Tuning a minibinder against a periplasmic heavy metal sensor

The target is a periplasmic heavy metal sensor from Scalindua, or possibly one domain of it: MSARLKQVLYSVGIVGAMLLTSNVYSQPKGNNTNRHDQMREEMKAKMQEVFKQLDLSPEQEEQLQAHRKNHRGQTGEFREILKAKRETLKNELQKEELNMEEIYKIHNELKGLHSKKADHRLEGILEVRKILTAEQFRKFCELRKEMRSMKRKGKRKEFY

The starting binder has 78 residues: SDYEFDDDAQDVFNDMVDEVEERIADGEDPEEVVMQGFSDFFDYLEANYTPEEYARFAEITYAYLALMMPWLDFMGVP

Co-folded model of the target and the binder:
């Protein structure tokens, strides 16, 4: 584990260590909605610690929250439209006699929606880049990269 | 050493993250998929480890979540 990954884990984990040793984690019987609510609260608290590590101003944090809300709503709309179109195509493919013209029409509509979704994703990323400095954005990418390495450790056992 | 999963927990964690990423790529709602997958992983930890081990592994798990969710929110990919 790299020294920087340990620093990230300690920074996020040290603040959360008192929360992890509290009754919240020593009482694992919070089933159903309590578990999810506790997870959301902990994620929110730790996300704020990440933002402090990136040295974000209160103004930048406010702008990011407004962006998240708007972008998530638009992404959800794409997801619902794509879901409905995929279901319609699936139903056409299950018919005893295929209407090839309708099948290709739906397919082309899906391709257009995927293209627009890709554009929407880039626009969302560019909005984050407007809010963050280049240095803050690079730091965010580095933290994500270091954190992802944690997933891959178990795959390097005695295979070779 | 103290800030790592053991091999069994690491394997279960990797499988859970892989499934979460696959479901997000398939178009499911990222927040719902992440919350369910990680909740299931916490259930696994609770069932298979002592409270002390659970606390240590949960800390690692939340450190991962702390960057994963804002990354998904901002970048649109896992």
């Amino acid at each position: 584990m790299s020294a920087r990954l340990k620093q990230v884990l300690y920074s996020v984990g040290i603040v959360g260590a008192m929360l992890l040793t509290s009754n919240v984690y020593s009482q694992p019987k919070g089933n159903n909605t309590n578990r999810h609510d506790q997870m959301r609260e902990e994620m929110k608290a730790k996300m704020q610690e990440v933002f402090k590590q990136l040295d974000l101003s209160p103004e930048q944090e406010e702008q990011l929250q407004a962006h998240r809300k708007n972008h998530r709503g638009q992404t959800g709309e794409f997801r619902e439209i794509l879901k409905a179109k995929r279901e319609t195509l699936k139903n056409e493919l299950q018919k005893e006699e295929l209407n090839m013209e309708e099948i290709y029409k739906i397919h082309n509509e899906l391709k257009g929606l995927h293209s627009k979704k890709a554009d929407h994703r880039l626009e969302g990323i560019l909005e984050v880049r407007k809010i963050l400095t280049a240095e803050q954005f690079r730091k965010f990418c580095e933290l994500r990269k270091e954190m992802r390495s944690m997933k891959r450790k178990g795959k390097r056992k005695e295979f070779y | 050493s103290d800030y790592e999963f053991d091999d069994d927990a690491q394997d279960v964690f990797n499988d859970m993250v892989d499934e979460v990423e696959e479901r997000i790529a398939d178009g499911e709602d990222p927040e719902e998929v992440v919350m369910q997958g990680f909740s299931d992983f916490f259930d696994y930890l609770e069932a298979n480890y002592t409270p002390e081990e659970y606390a240590r592994f949960a800390e690692i798990t939340y450190a991962y979540l702390a960057l994963m969710m804002p990354w998904l929110d901002f970048m649109g990919v896992p």

The structures and binding outcomes described here all come from computation, and none has been measured.

The site is largely helical. It combines hydrophobic target residues, including M39, M43, F51, F140 and M147, with basic ones such as R35, R68, R72 and K151. The binder meets it with three helices, the third supplying most of the nonpolar contacts. Each candidate below mutates the running best binder, and target residues are always identified as such.

What does D73N do? The binder's D73, in helix 3, lies against target R68 and forms salt bridges with target R68 and R72.

Result: The candidate ranks lower. N73 still touches target R68, but the salt bridges go and the pose shifts. The charge probably helps anchor this arrangement.

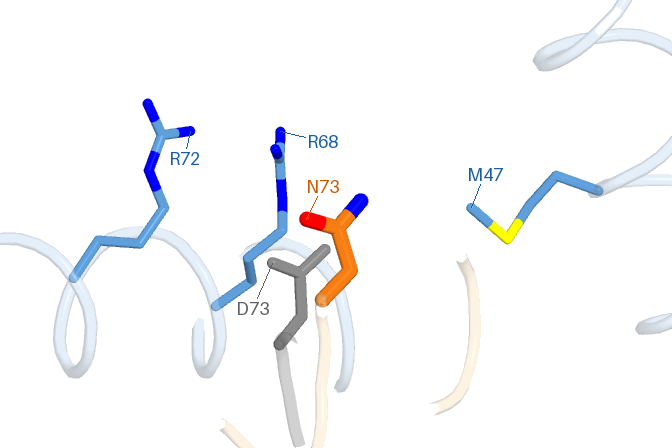
D73N with target M47, R68 and R72, showing the old side chain in gray, the new in orange and the target's residues in blue. These views use one predicted model apiece and draw its polar contacts as dashes; the text counts only contacts that most of the models share.

What about D26T, E46R and D73Q together? D26 in helix 1 grazes target R86, E46 in helix 2 pairs with target R35, and D73 pairs with target R68 and R72.

Result: Computed binding goes down sharply, and no reliable pose emerges. Placing arginine opposite arginine while removing another bridging acid is a plausible cause, though the mutations cannot be separated.

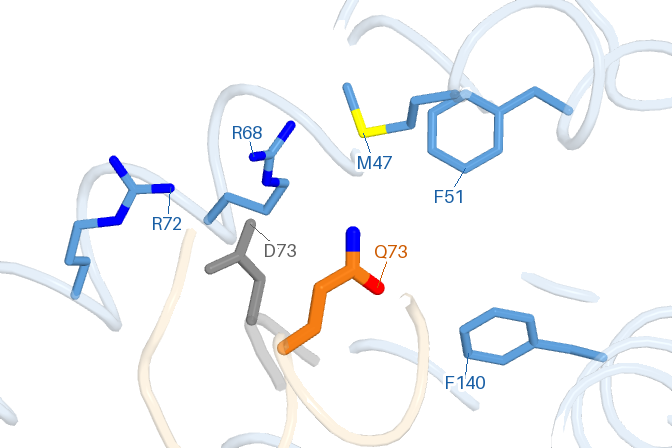
D73Q, overlaid on the earlier pose, with target M47, F51, R68, R72 and F140.

How does F74L fare? F74, late in helix 3, sits among target F51, L64, R68, V128 and F140.

Result: This is a poorer predicted binder. L74 makes a backbone hydrogen bond to target H67, but of its former partners keeps only target L64. Leucine seems to fill the pocket less well.

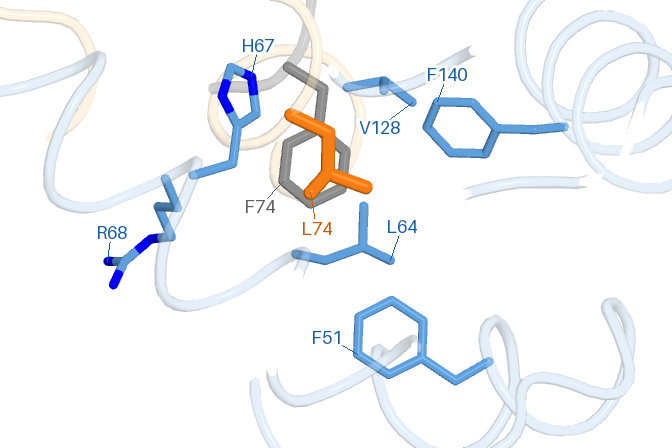
F74L with target F51, L64, H67, R68, V128 and F140.

What happens with G27Q? This glycine, in the loop after helix 1, only brushes target R79.

Result: The mutation is predicted to be tolerated, but is not kept. Q27 rests against target K117 and hydrogen bonds to it, perhaps gaining little over bonding to water.

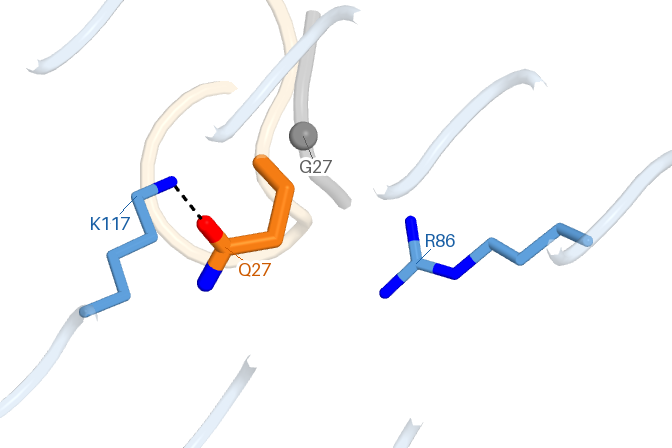
G27Q with target R86 and K117.

What follows from L67E? L67, midway along helix 3, contacts target V50, L143 and M147.

Result: The change is predicted to be severely damaging, and the binder cannot be placed with confidence. Burying a charge among nonpolar side chains is the likely cost.

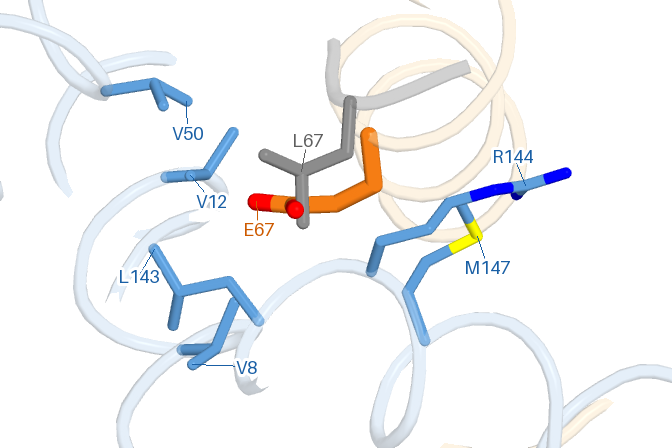
L67E, overlaid on the earlier pose, with target V8, V12, V50, L143, R144 and M147.

And M35R? The binder's M35, in helix 2, nestles against target H36, M39, R40 and M43.

Result: It ranks far lower, with no dependable pose. Arginine probably disrupts the methionine packing and brings positive charge too near target R40.

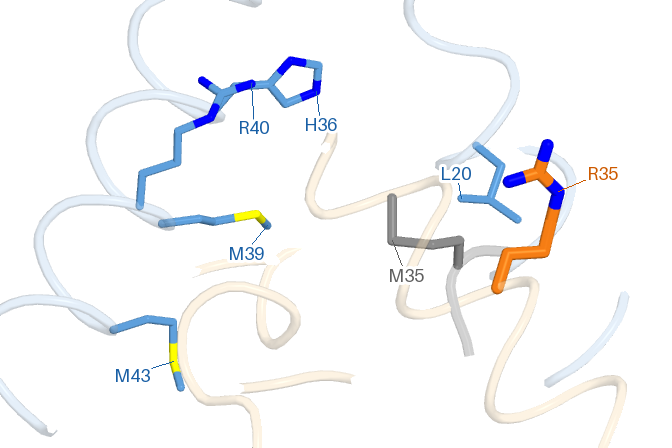
M35R with target L20, H36, M39, R40 and M43.

What does L72V change? L72 lies in helix 3 and has no consistent contact with the target.

Result: Computed binding goes up, and this becomes the running best. V72 has no consistent contact either. Elsewhere, backbone-mediated hydrogen bonds form with target M1, K117 and R121, while the losses include the salt bridge from binder D73 to target R72. The benefit may be indirect, as the contacts do not clearly explain it.

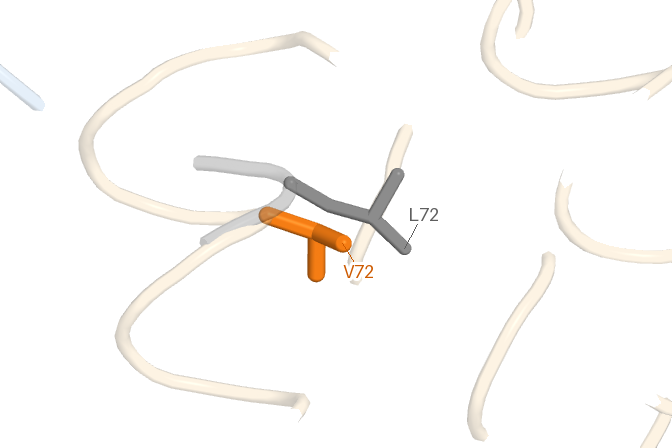
L72V, with no target residue near enough to draw.

How do I24W, E46D and F74I fare together? I24 in helix 1 grazes target R121, E46 engages target K29, G30 and R35, and F74 now contacts target F51, L64, H67 and R68.

Result: The candidate is a much poorer predicted binder. W24 finds no steady partner and D46 loses the salt bridge to target R35, although I74 reaches target F51, L64, V128 and F140. The shortened acid may contribute, but no mutation is isolated.

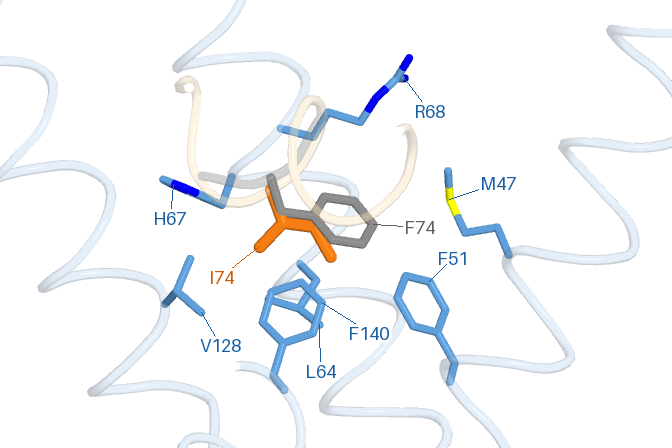
F74I with target M47, F51, L64, H67, R68, V128 and F140.

What about F5D? F5, in the binder's opening loop, makes only glancing contact with target K153.

Result: Computed binding drops steeply, leaving the pose uncertain. So faint a contact does not explain this, and the ring may instead support the binder's own structure.

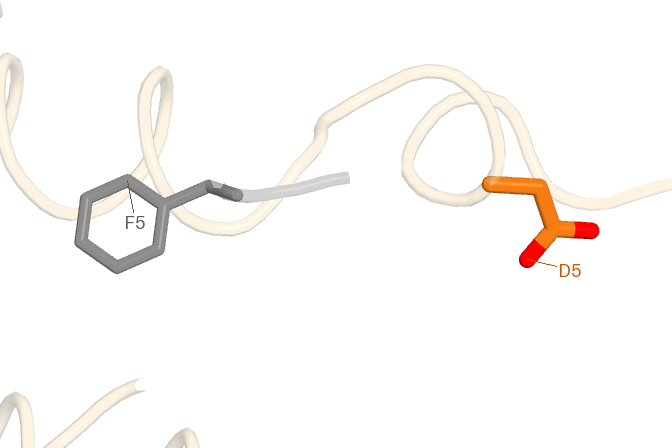
F5D, overlaid on the earlier pose, with no target residue near enough to draw.

What is the effect of D18E? D18, in helix 1, forms a salt bridge with target K151.

Result: The mutation is predicted to be damaging. E18 hardly meets target K151. The charge is unchanged, so the longer side chain probably misplaces it.

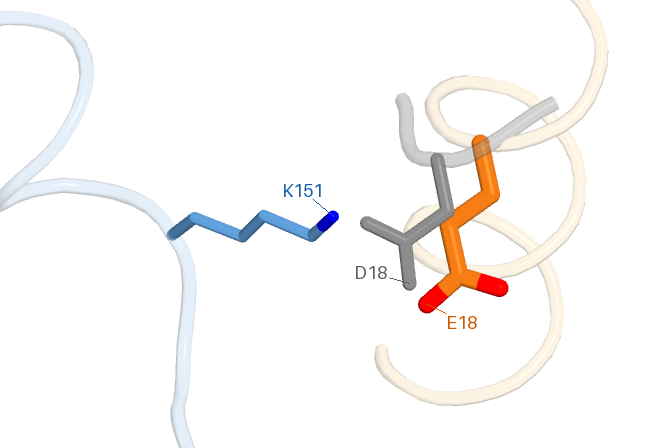
D18E with target K151.

How does E32K compare? E32, in helix 2, has no lasting target contact.

Result: The ranking is about the same, and the mutation is set aside. K32 also lacks a steady partner, which may be why reversing the charge matters little.

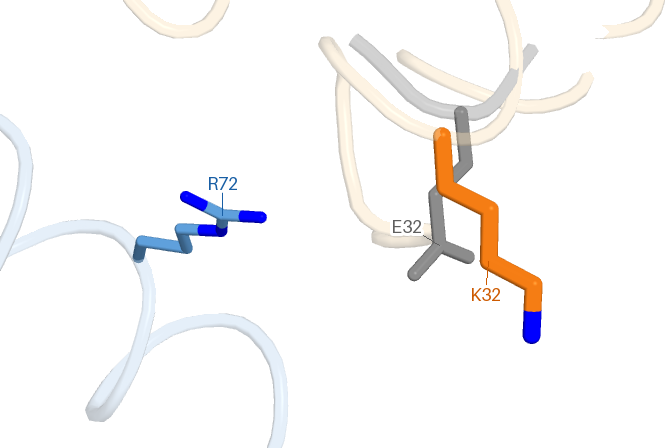
E32K with target R72.

What does D73N do with L72V in place? D73 still lies against target R68, and its salt bridge is now to that residue alone.

Result: It ranks higher and joins the running best. N73 keeps the packing against target R68 without the salt bridge. With the bridge to target R72 already gone, the charge may be cheaper to lose, though that does not explain a gain. The same mutation can have opposite effects in different backgrounds.

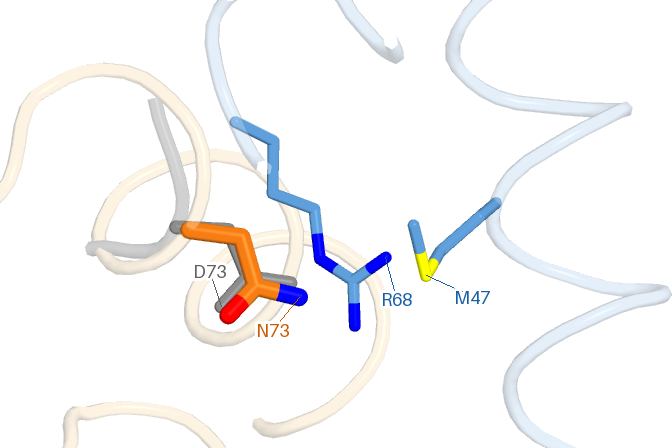
D73N with target M47 and R68.

What comes of M75F? M75, at the end of helix 3, touches target I125, V128 and F137.

Result: Computed binding goes down. F75 keeps those partners and adds target F140, but the backbone hydrogen bonds from binder A25 and D26 to target K117 disappear. The rigid ring may nudge the binder into a less favorable fit.

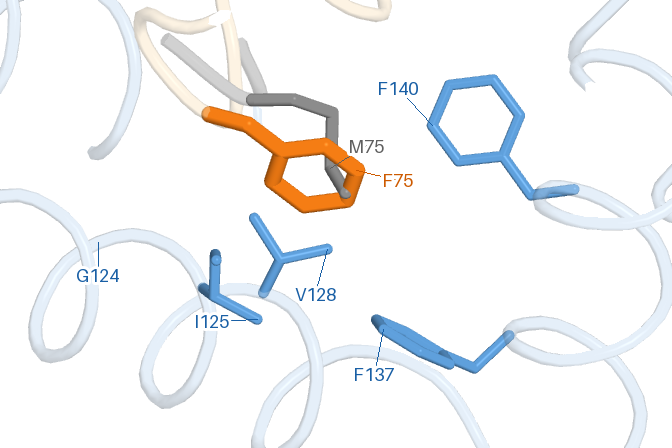
M75F with target G124, I125, V128, F137 and F140.

What about combining W71S, F74W and M75F? W71 in helix 3 rests on target F140, C141 and R144. F74 contacts target F51, L64, Q65, H67 and R68, and M75 meets target I125, V128 and F137.

Result: This ranks far lower and yields no trustworthy pose. Enlarging neighboring side chains may crowd the pocket, and removing W71 may cost packing.

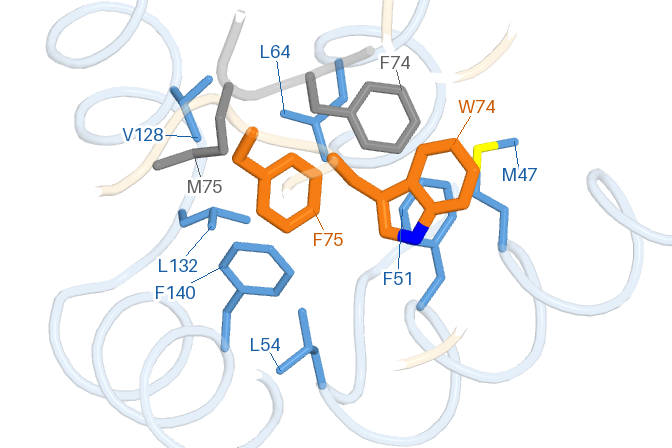
M75F and F74W with target M47, F51, L54, L64, V128, L132 and F140.

What about combining P70I, W71S and F74W? P70, within helix 3, touches target M47, while W71 and F74 have the contacts just described.

Result: The candidate is a better predicted binder, and all three mutations carry forward. I70 contacts target M47, V50, F51 and F140, and S71 hydrogen bonds to target R144. W74 fits among target F51, L54, L56, L64, V128, L132 and F140, keeping the backbone bond to target H67.

Fuller hydrophobic packing is a likely reason, and replacing proline may also favor the helix. The previous candidate shared W71S and F74W, so their success appears to depend on adding I70, keeping M75, or both.

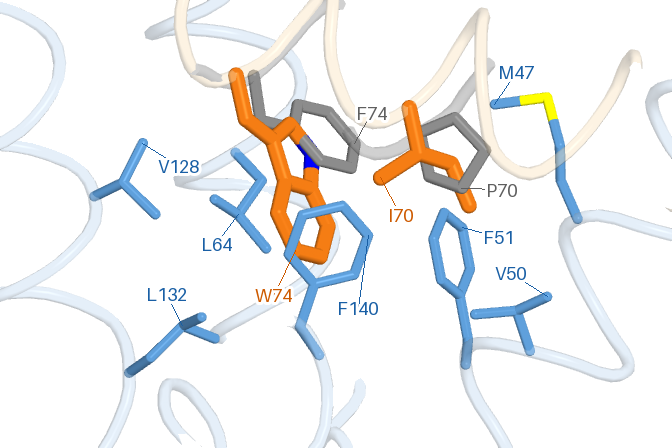
F74W and P70I with target M47, V50, F51, L64, V128, L132 and F140.

What do I60R, Y64F and L67M do in helix 3? I60 brushes target L19, Y64 lies on target M147, and L67 contacts target I14, V50, L143 and M147.

Result: Computed binding holds about level, and the running best stays. R60 and F64 both reach target M150, while M67 meets target V50, F140, L143, R144 and M147. Unlike glutamate, methionine presumably preserves the nonpolar fit at position 67.

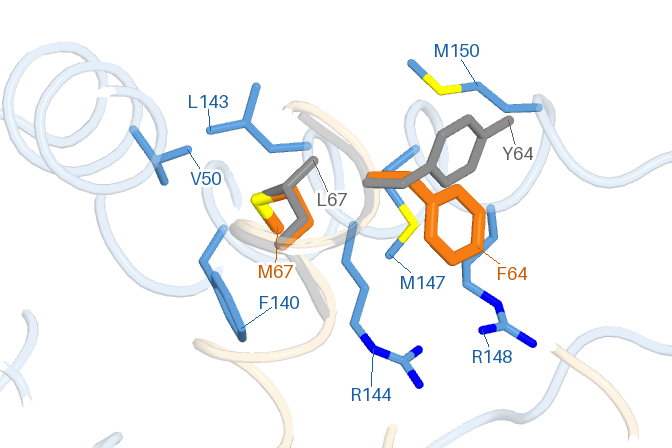
L67M and Y64F with target V50, F140, L143, R144, M147, R148 and M150.

How does F38D fare? F38, in helix 2, only skims target M39.

Result: It is a poorer predicted binder. D38 has no steady target contact, and neighboring S39 on the binder loses its packing with target M39. The ring may have helped hold the binder's helices in position.

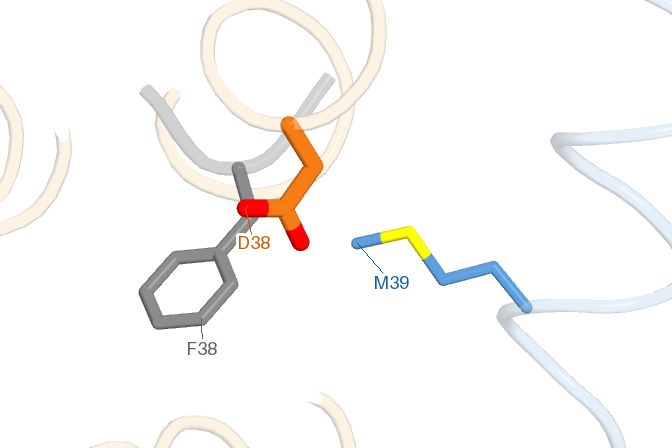
F38D with target M39.

What happens with E59R? E59, in helix 3, touches target L19 and pairs with target K46, but sits near the like charge of target E42.

Result: The swap is predicted to be tolerated and is not adopted. R59 merely grazes target L20. Losing an attraction and a repulsion may roughly cancel out.

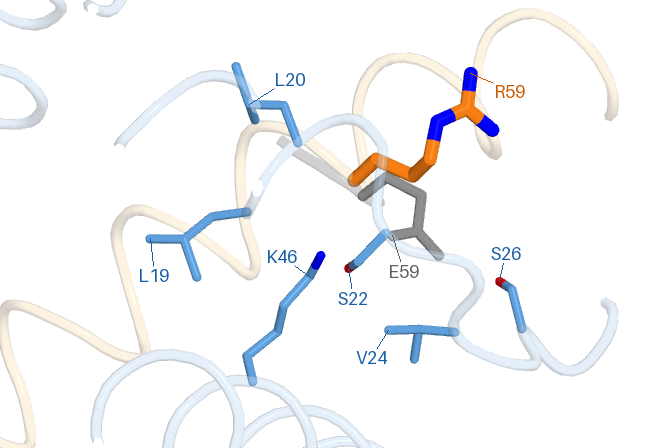
E59R with target L19, L20, S22, V24, S26 and K46.

And D43T? D43, in helix 2, forms a salt bridge with target R35.

Result: The candidate ranks about the same, leaving the running best in place. T43 hydrogen bonds to target R35, which plausibly compensates for the lost bridge.

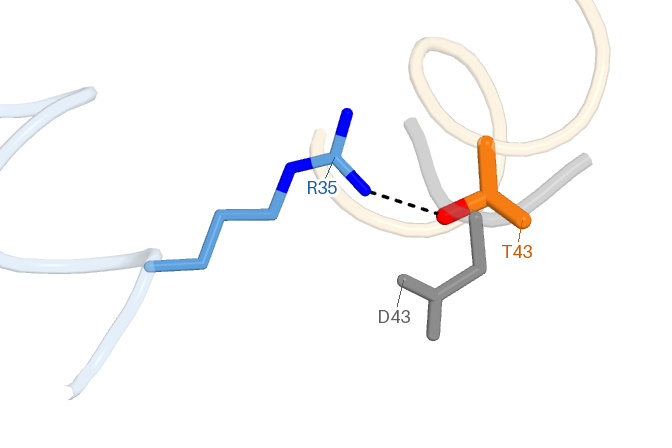
D43T with target R35.

The overall best carries P70I, W71S, L72V, D73N and F74W. It ranks far higher than the start, and its interface is predicted with confidence.

Its sequence is: SDYEFDDDAQDVFNDMVDEVEERIADGEDPEEVVMQGFSDFFDYLEANYTPEEYARFAEITYAYLALMMISVNWMGVP

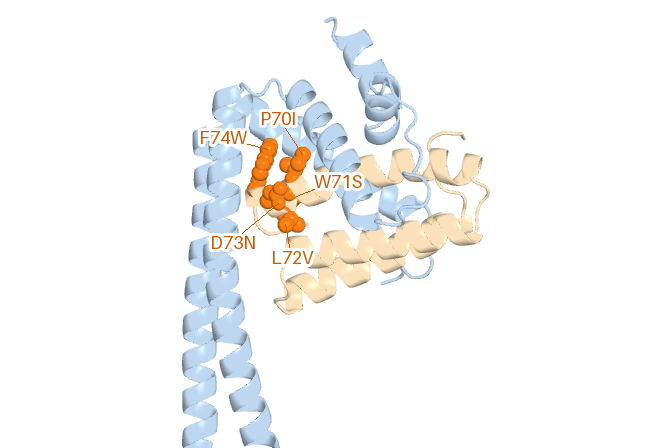
The final complex, with the target in pale blue, the binder in pale orange and side chains that differ from the start as orange spheres.

Against this target, the predictions favor a hydrophobic face on binder helix 3. In the best combination, W74 fills the pocket around target F51, L64, V128 and F140, with nonpolar I70 and small, polar S71 nearby. Position 74 fares worse with leucine than with phenylalanine, 75 prefers methionine to phenylalanine, and 67 suits leucine or, in combination, methionine. Valine is favored at 72, and asparagine at 73 helps only once that valine is present. On helix 2, binder M35 covers target M39 and M43.

Around this core, the predictions favor acidic or polar partners for the target's basic residues: aspartate at binder 18 for target K151, and glutamate at binder 46 with aspartate or threonine at 43 for target R35. They disfavor the charges tried at binder positions 35 and 67, and aspartate in place of binder F5 or F38, even though those rings hardly touch the target.